The starting design is a nanobody modelled against loops on a bacterial RidA family protein.

Target: MTHFERIDPEGDFPYLMGAYSHGVKVPLPGADLIFLTGQKAVDSAGHVIAPGDPEKQTEYVFENTRKLLEAAGATMEHVVKAQIYVLNMQDFPIISKVRNRYFENVRPASVMVQVGALAKPGCVVEVAVTAVVPHR

Starting design: QVQLQESGGGLVQAGGSLRLSCAASGNTSSIYAIGWYRQAPGKEREFVAAIARDRKTKYADSVKGRFTISRDNAKNTVYLQMNSLKPEDTAVYYCASDDNDYWGQGTQVTVSS

Numbering runs sequentially along each chain, not by an antibody scheme. Nothing here was measured: structures and binding outcomes are all computed.

The binder's Phe47, Ala50, Ala52, Lys56 and Lys58 gather around target Tyr15. Binder Ala33 and Asp99 meet target Met17, while framework Tyr37 and Arg45 reach target Ala45. Each variant carries swaps in the binder and is compared with the reference, the best design so far.

## Variant 1

Do p.Tyr32Asn and p.Asp99Trp damage binding?

Prediction: They do, severely, and the model cannot place the binder reliably. In the reference, CDR1's Tyr32 rests on target Gly18 and Ala19, and CDR3's Asp99 hydrogen-bonds to target Tyr20 and the Met17 backbone. Bulky tryptophan probably cannot copy those bonds, though either swap could be responsible.

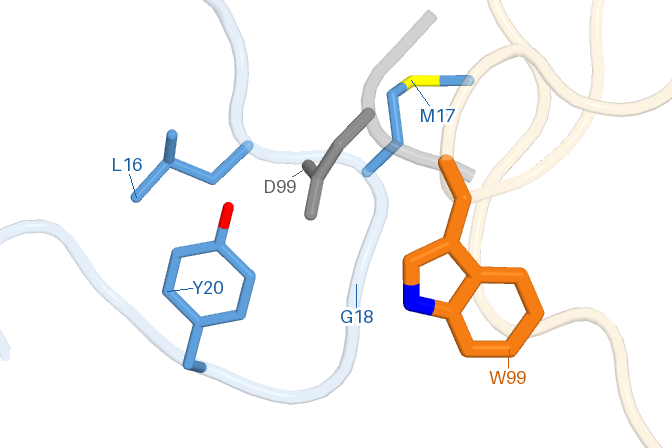
p.Asp99Trp near target Met17 and Tyr20, with the old side chain gray, the new one orange and target residues blue. In every panel, a dashed line is a polar contact in that particular model; the discussion ignores those that don't recur across predictions.

## Variant 2

Any binding penalty from p.Tyr32Leu with p.Asp98Ser?

Prediction: Yes, a penalty, and the pose becomes uncertain. CDR3's Asp98 only grazes target Met17, so removing Tyr32's ring from target Gly18 and Ala19 may matter more.

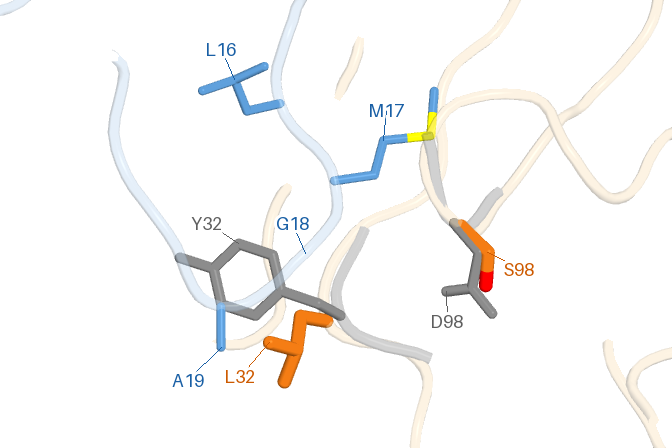
p.Tyr32Leu and p.Asp98Ser near target Met17, Gly18 and Ala19.

## Variant 3

Is binding diminished with p.Tyr32Leu and p.Lys58Phe?

Prediction: Yes, greatly, with no dependable pose. CDR2's Lys58 lies against target Tyr15 and hydrogen-bonds to the target Phe13 backbone. Phenylalanine cannot donate that bond, which may compound any cost of Leu32.

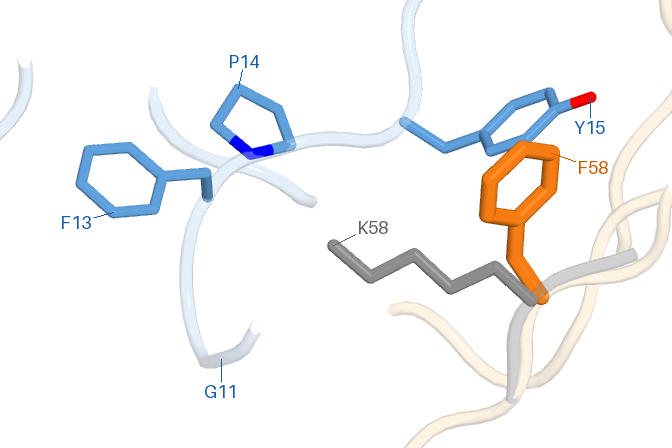
p.Lys58Phe, overlaid on the earlier pose, near target Phe13 and Tyr15.

## Variant 4

Do p.Lys56Pro and p.Asn100His make the binder stick better?

Prediction: Yes, binding improves. In CDR2, Pro56 gives up lysine's salt bridge to target Asp8 but keeps the backbone hydrogen bond to target Tyr15, and neighbouring Arg55 now leans on that tyrosine. In CDR3, His100 packs against target Met17 and Gly46, which asparagine only brushed. A stiffer loop and fuller packing may both help. This becomes the reference.

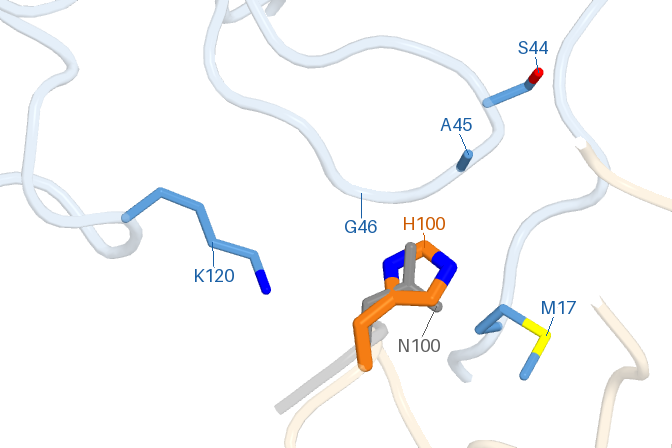
p.Asn100His near target Met17, Gly46 and Lys120.

## Variant 5

What happens to binding with p.Arg55Tyr, p.Asp99Pro and p.His100Asn?

Prediction: Binding decreases. Tyr55 gains a hydrogen bond to target Asp8 but loses arginine's bonds to the target backbone at Gly18 and Tyr20. Pro99 drops aspartate's bonds to target Met17, Tyr20 and Lys120, and Asn100 makes no lasting contact. A new salt bridge from binder Asp101 to target Lys120 apparently cannot compensate.

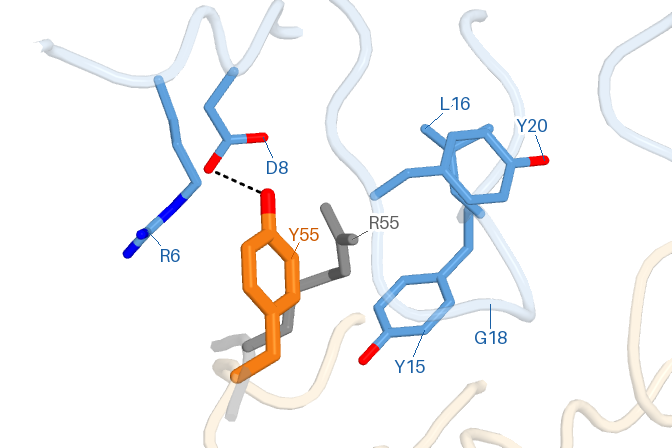
p.Arg55Tyr near target Asp8, Tyr15, Gly18 and Tyr20.

## Variant 6

Do p.Pro56Val and p.Ser97Tyr harm binding?

Prediction: They do; binding suffers badly and no reliable pose emerges. Valine may relax the backbone that bonds to target Tyr15, or tyrosine may crowd CDR3 where little Ser97 skims target Met17.

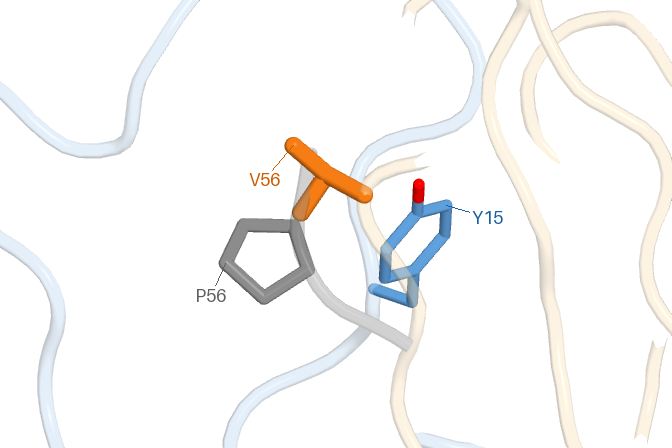
p.Pro56Val beside target Tyr15.

## Variant 7

Is there a binding cost to p.Tyr32Met with p.Ala52Asn?

Prediction: Yes, a large one, leaving the placement unresolved. Methionine replaces the ring covering target Met17, Gly18 and Ala19. CDR2's Ala52 packs against target Tyr15 and bonds to it through its backbone, so asparagine may be too big there.

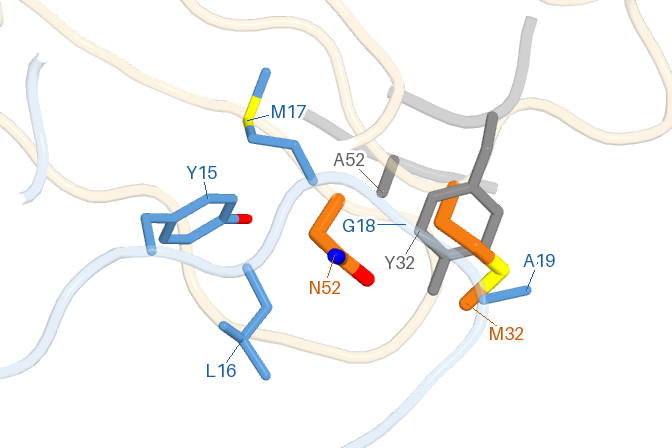
p.Tyr32Met and p.Ala52Asn along target Tyr15 to Ala19.

## Variant 8

Is binding weakened by p.Ala96Leu and p.Asp101Tyr?

Prediction: Yes, it is weakened. Neither CDR3 position gains contact: 96 still grazes target Met17, and 101 has no steady partner. Binder Asp99 loses its main-chain bond with target Met17, suggesting that the larger side chains shift the loop.

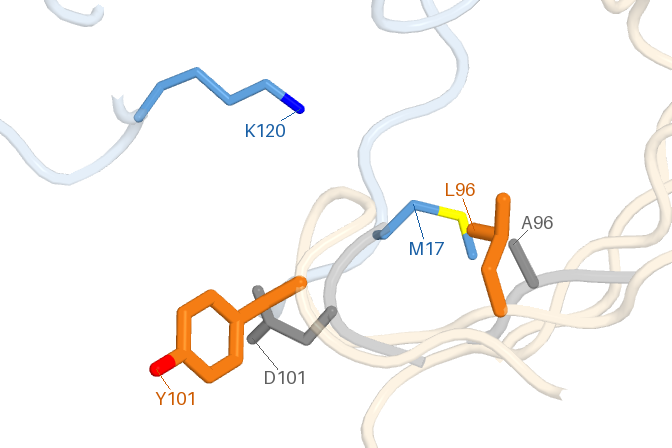
p.Asp101Tyr and p.Ala96Leu with target Met17 and Lys120.

## Variant 9

Do p.Ala96Ile and p.Asp99Glu tighten binding?

Prediction: No, they make it worse. Ile96 gains packing on target Met17, but Glu99 holds none of aspartate's contacts, and binder Arg45 and Ala52 lose hydrogen bonds too. The charge is unchanged, so length may matter at 99.

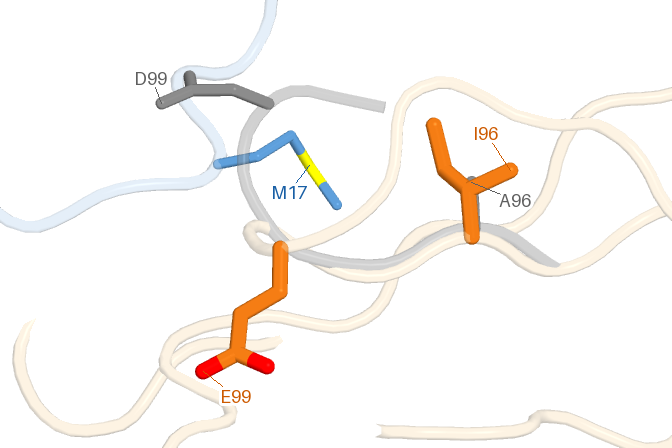
p.Asp99Glu and p.Ala96Ile near target Met17, with the old binder overlaid on the new pose.

## Variant 10

How does binding respond to p.Tyr32Arg and p.Ala52Gly?

Prediction: Binding increases. Arg32 still covers target Gly18 and Ala19, while binder Tyr37 picks up the contact with target Met17 that position 32 loses. Gly52 sheds its packing on target Tyr15 but keeps the backbone bond. The contacts do not clearly explain the gain. Both swaps join the reference.

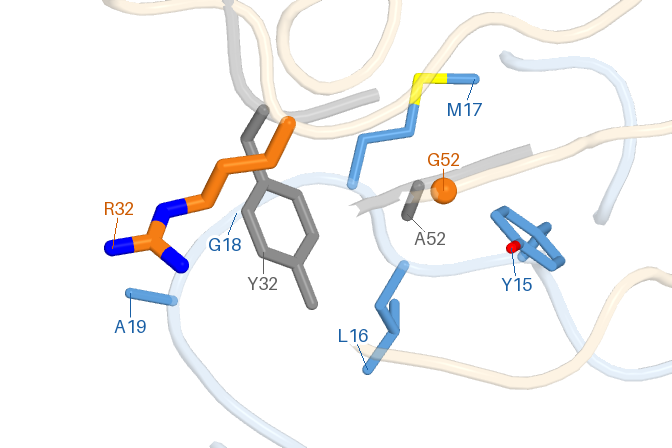
p.Tyr32Arg and p.Ala52Gly along target Tyr15 to Ala19.

## Variant 11

Do p.Ile51Val, p.Asp98Asn and p.Asp101Ala impair binding?

Prediction: They don't; binding improves. Position 51 in CDR2 and position 98 still only skim target Tyr15 and Met17, respectively. Ala101 forfeits the salt bridge that Asp101 makes with target Lys120 in the reference. The benefit may be indirect: binder Arg55 trades its bond to target Gly18 for bonds to Tyr15 and Tyr20 and packing on Leu16. All three swaps carry forward.

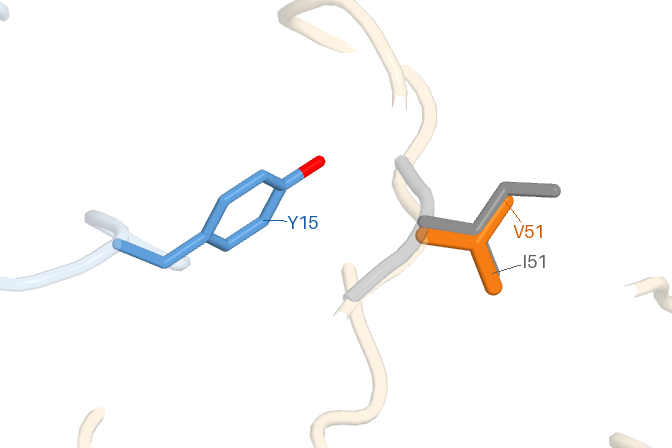
p.Ile51Val beside target Tyr15.

## Variant 12

Any penalty for p.Lys58Tyr with p.Ser97Val?

Prediction: Yes, a heavy one, and the model settles on no pose. Lys58 bonds to the target backbone at Gly11 and Phe13, which a rigid tyrosine probably cannot match. Branched Val97, near target Met17, may contribute.

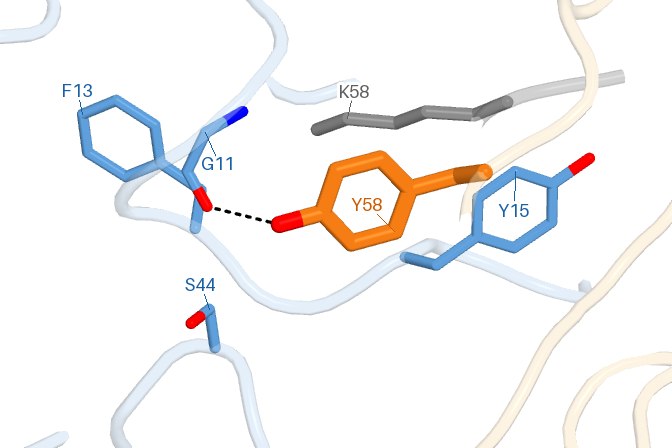
p.Lys58Tyr near target Gly11, Phe13 and Tyr15.

## Variant 13

Is binding reduced by reverting with p.Arg32Tyr, p.Val51Ile and p.His100Asn?

Prediction: Yes, it is reduced. Tyr32 regains target Met17 and Ile51 changes little locally, but Asn100 loses the packing on target Gly46. Binder Lys58 also loses both bonds to the target backbone, a plausible source of the decline.

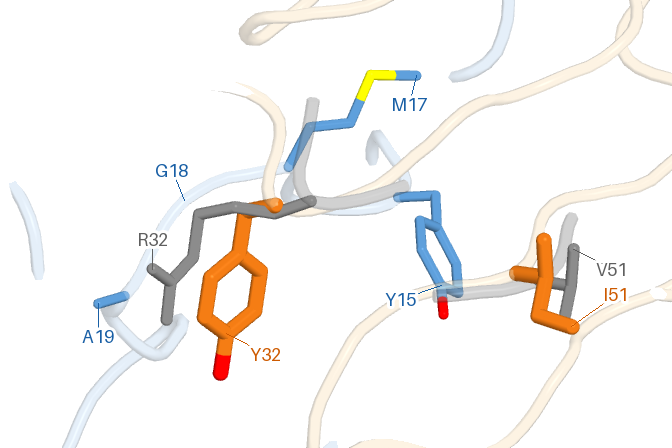
p.Arg32Tyr and p.Val51Ile near target Tyr15, Met17, Gly18 and Ala19.

## Variant 14

Do p.Arg55Asn and p.Ala96Ile give a better grip?

Prediction: No, binding is far worse. Shorter Asn55 keeps bonds to target Tyr15 and Leu16 but loses the Leu16 packing and the bond to target Tyr20. Ile96 merely brushes target Met17. Binder Tyr37 loses its packing while other framework residues gain contacts at target Ala45 and His47, suggesting that the binder shifts.

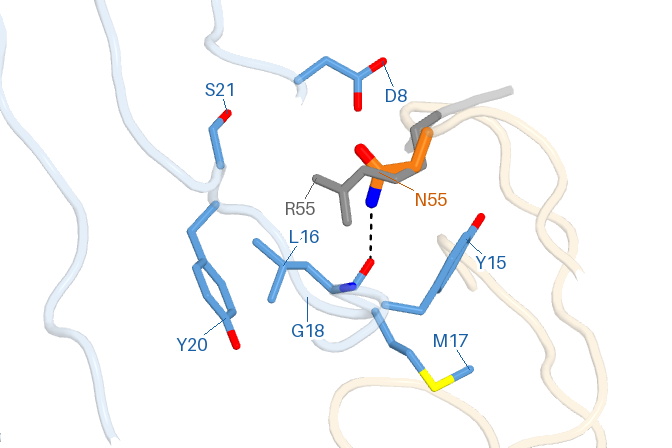
p.Arg55Asn near target Tyr15, Leu16 and Tyr20.

## Variant 15

What do p.Lys58Ile and p.His100Leu do to binding?

Prediction: Binding falls sharply, with no trustworthy pose. Isoleucine's side chain cannot hydrogen-bond to target Gly11 or Phe13, and leucine may fit target Gly46 less well than flat histidine does.

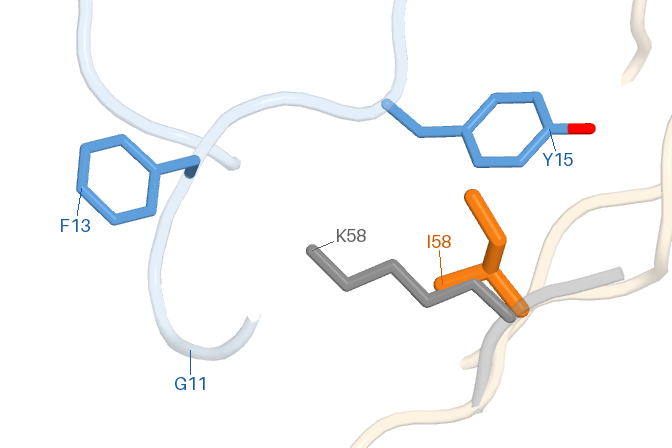
p.Lys58Ile, overlaid on the earlier pose, near target Gly11, Phe13 and Tyr15.

## Variant 16

Do p.Arg32Tyr, p.Ala50Trp and p.Arg55Tyr hurt binding?

Prediction: They do, greatly, and the binder's position is uncertain. Tyr32 is compatible with earlier poses, so suspicion falls on CDR2. Tryptophan may crowd target Tyr15 where Ala50 sits, and Tyr55 probably cannot reproduce arginine's bonds to target Leu16 and Tyr20.

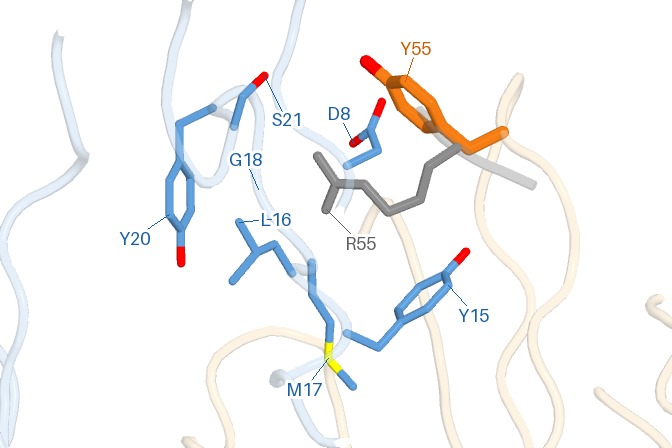
p.Arg55Tyr, overlaid on the earlier pose, near target Tyr15, Leu16 and Tyr20.

## What the target wants

The best design is variant 11, with a confidently modelled interface and far better predicted binding than the start. It carries p.Tyr32Arg, p.Ile51Val, p.Ala52Gly, p.Lys56Pro, p.Asp98Asn, p.Asn100His and p.Asp101Ala.

Final design: QVQLQESGGGLVQAGGSLRLSCAASGNTSSIRAIGWYRQAPGKEREFVAAVGRDRPTKYADSVKGRFTISRDNAKNTVYLQMNSLKPEDTAVYYCASNDHAYWGQGTQVTVSS

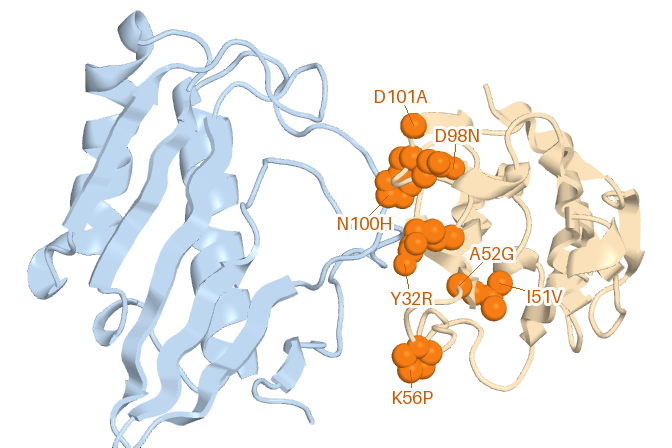
The final complex, target pale blue and binder pale orange, with side chains that differ from the start as orange spheres.

No swap was tried alone, so individual roles are inferred. The predictions favor a binder that surrounds target Tyr15 and hydrogen-bonds to the nearby loop backbone. That means long, flexible donors at binder Arg55 and Lys58, small residues at 50 and 52, and proline at 56, alongside framework Phe47.

They also favor short, polar Asp99 against target Met17 and Tyr20, Arg32 over target Gly18 and Ala19, and His100 against target Gly46. Framework Tyr37 and Arg45, never varied, hold the patch around target Ala45.

Salt bridges to target Asp8 and Lys120 appear dispensable. The changes to avoid are replacing Arg55, Lys58 or Asp99 and enlarging positions 50, 52, 96 or 97, since every variant that does so is predicted to bind worse.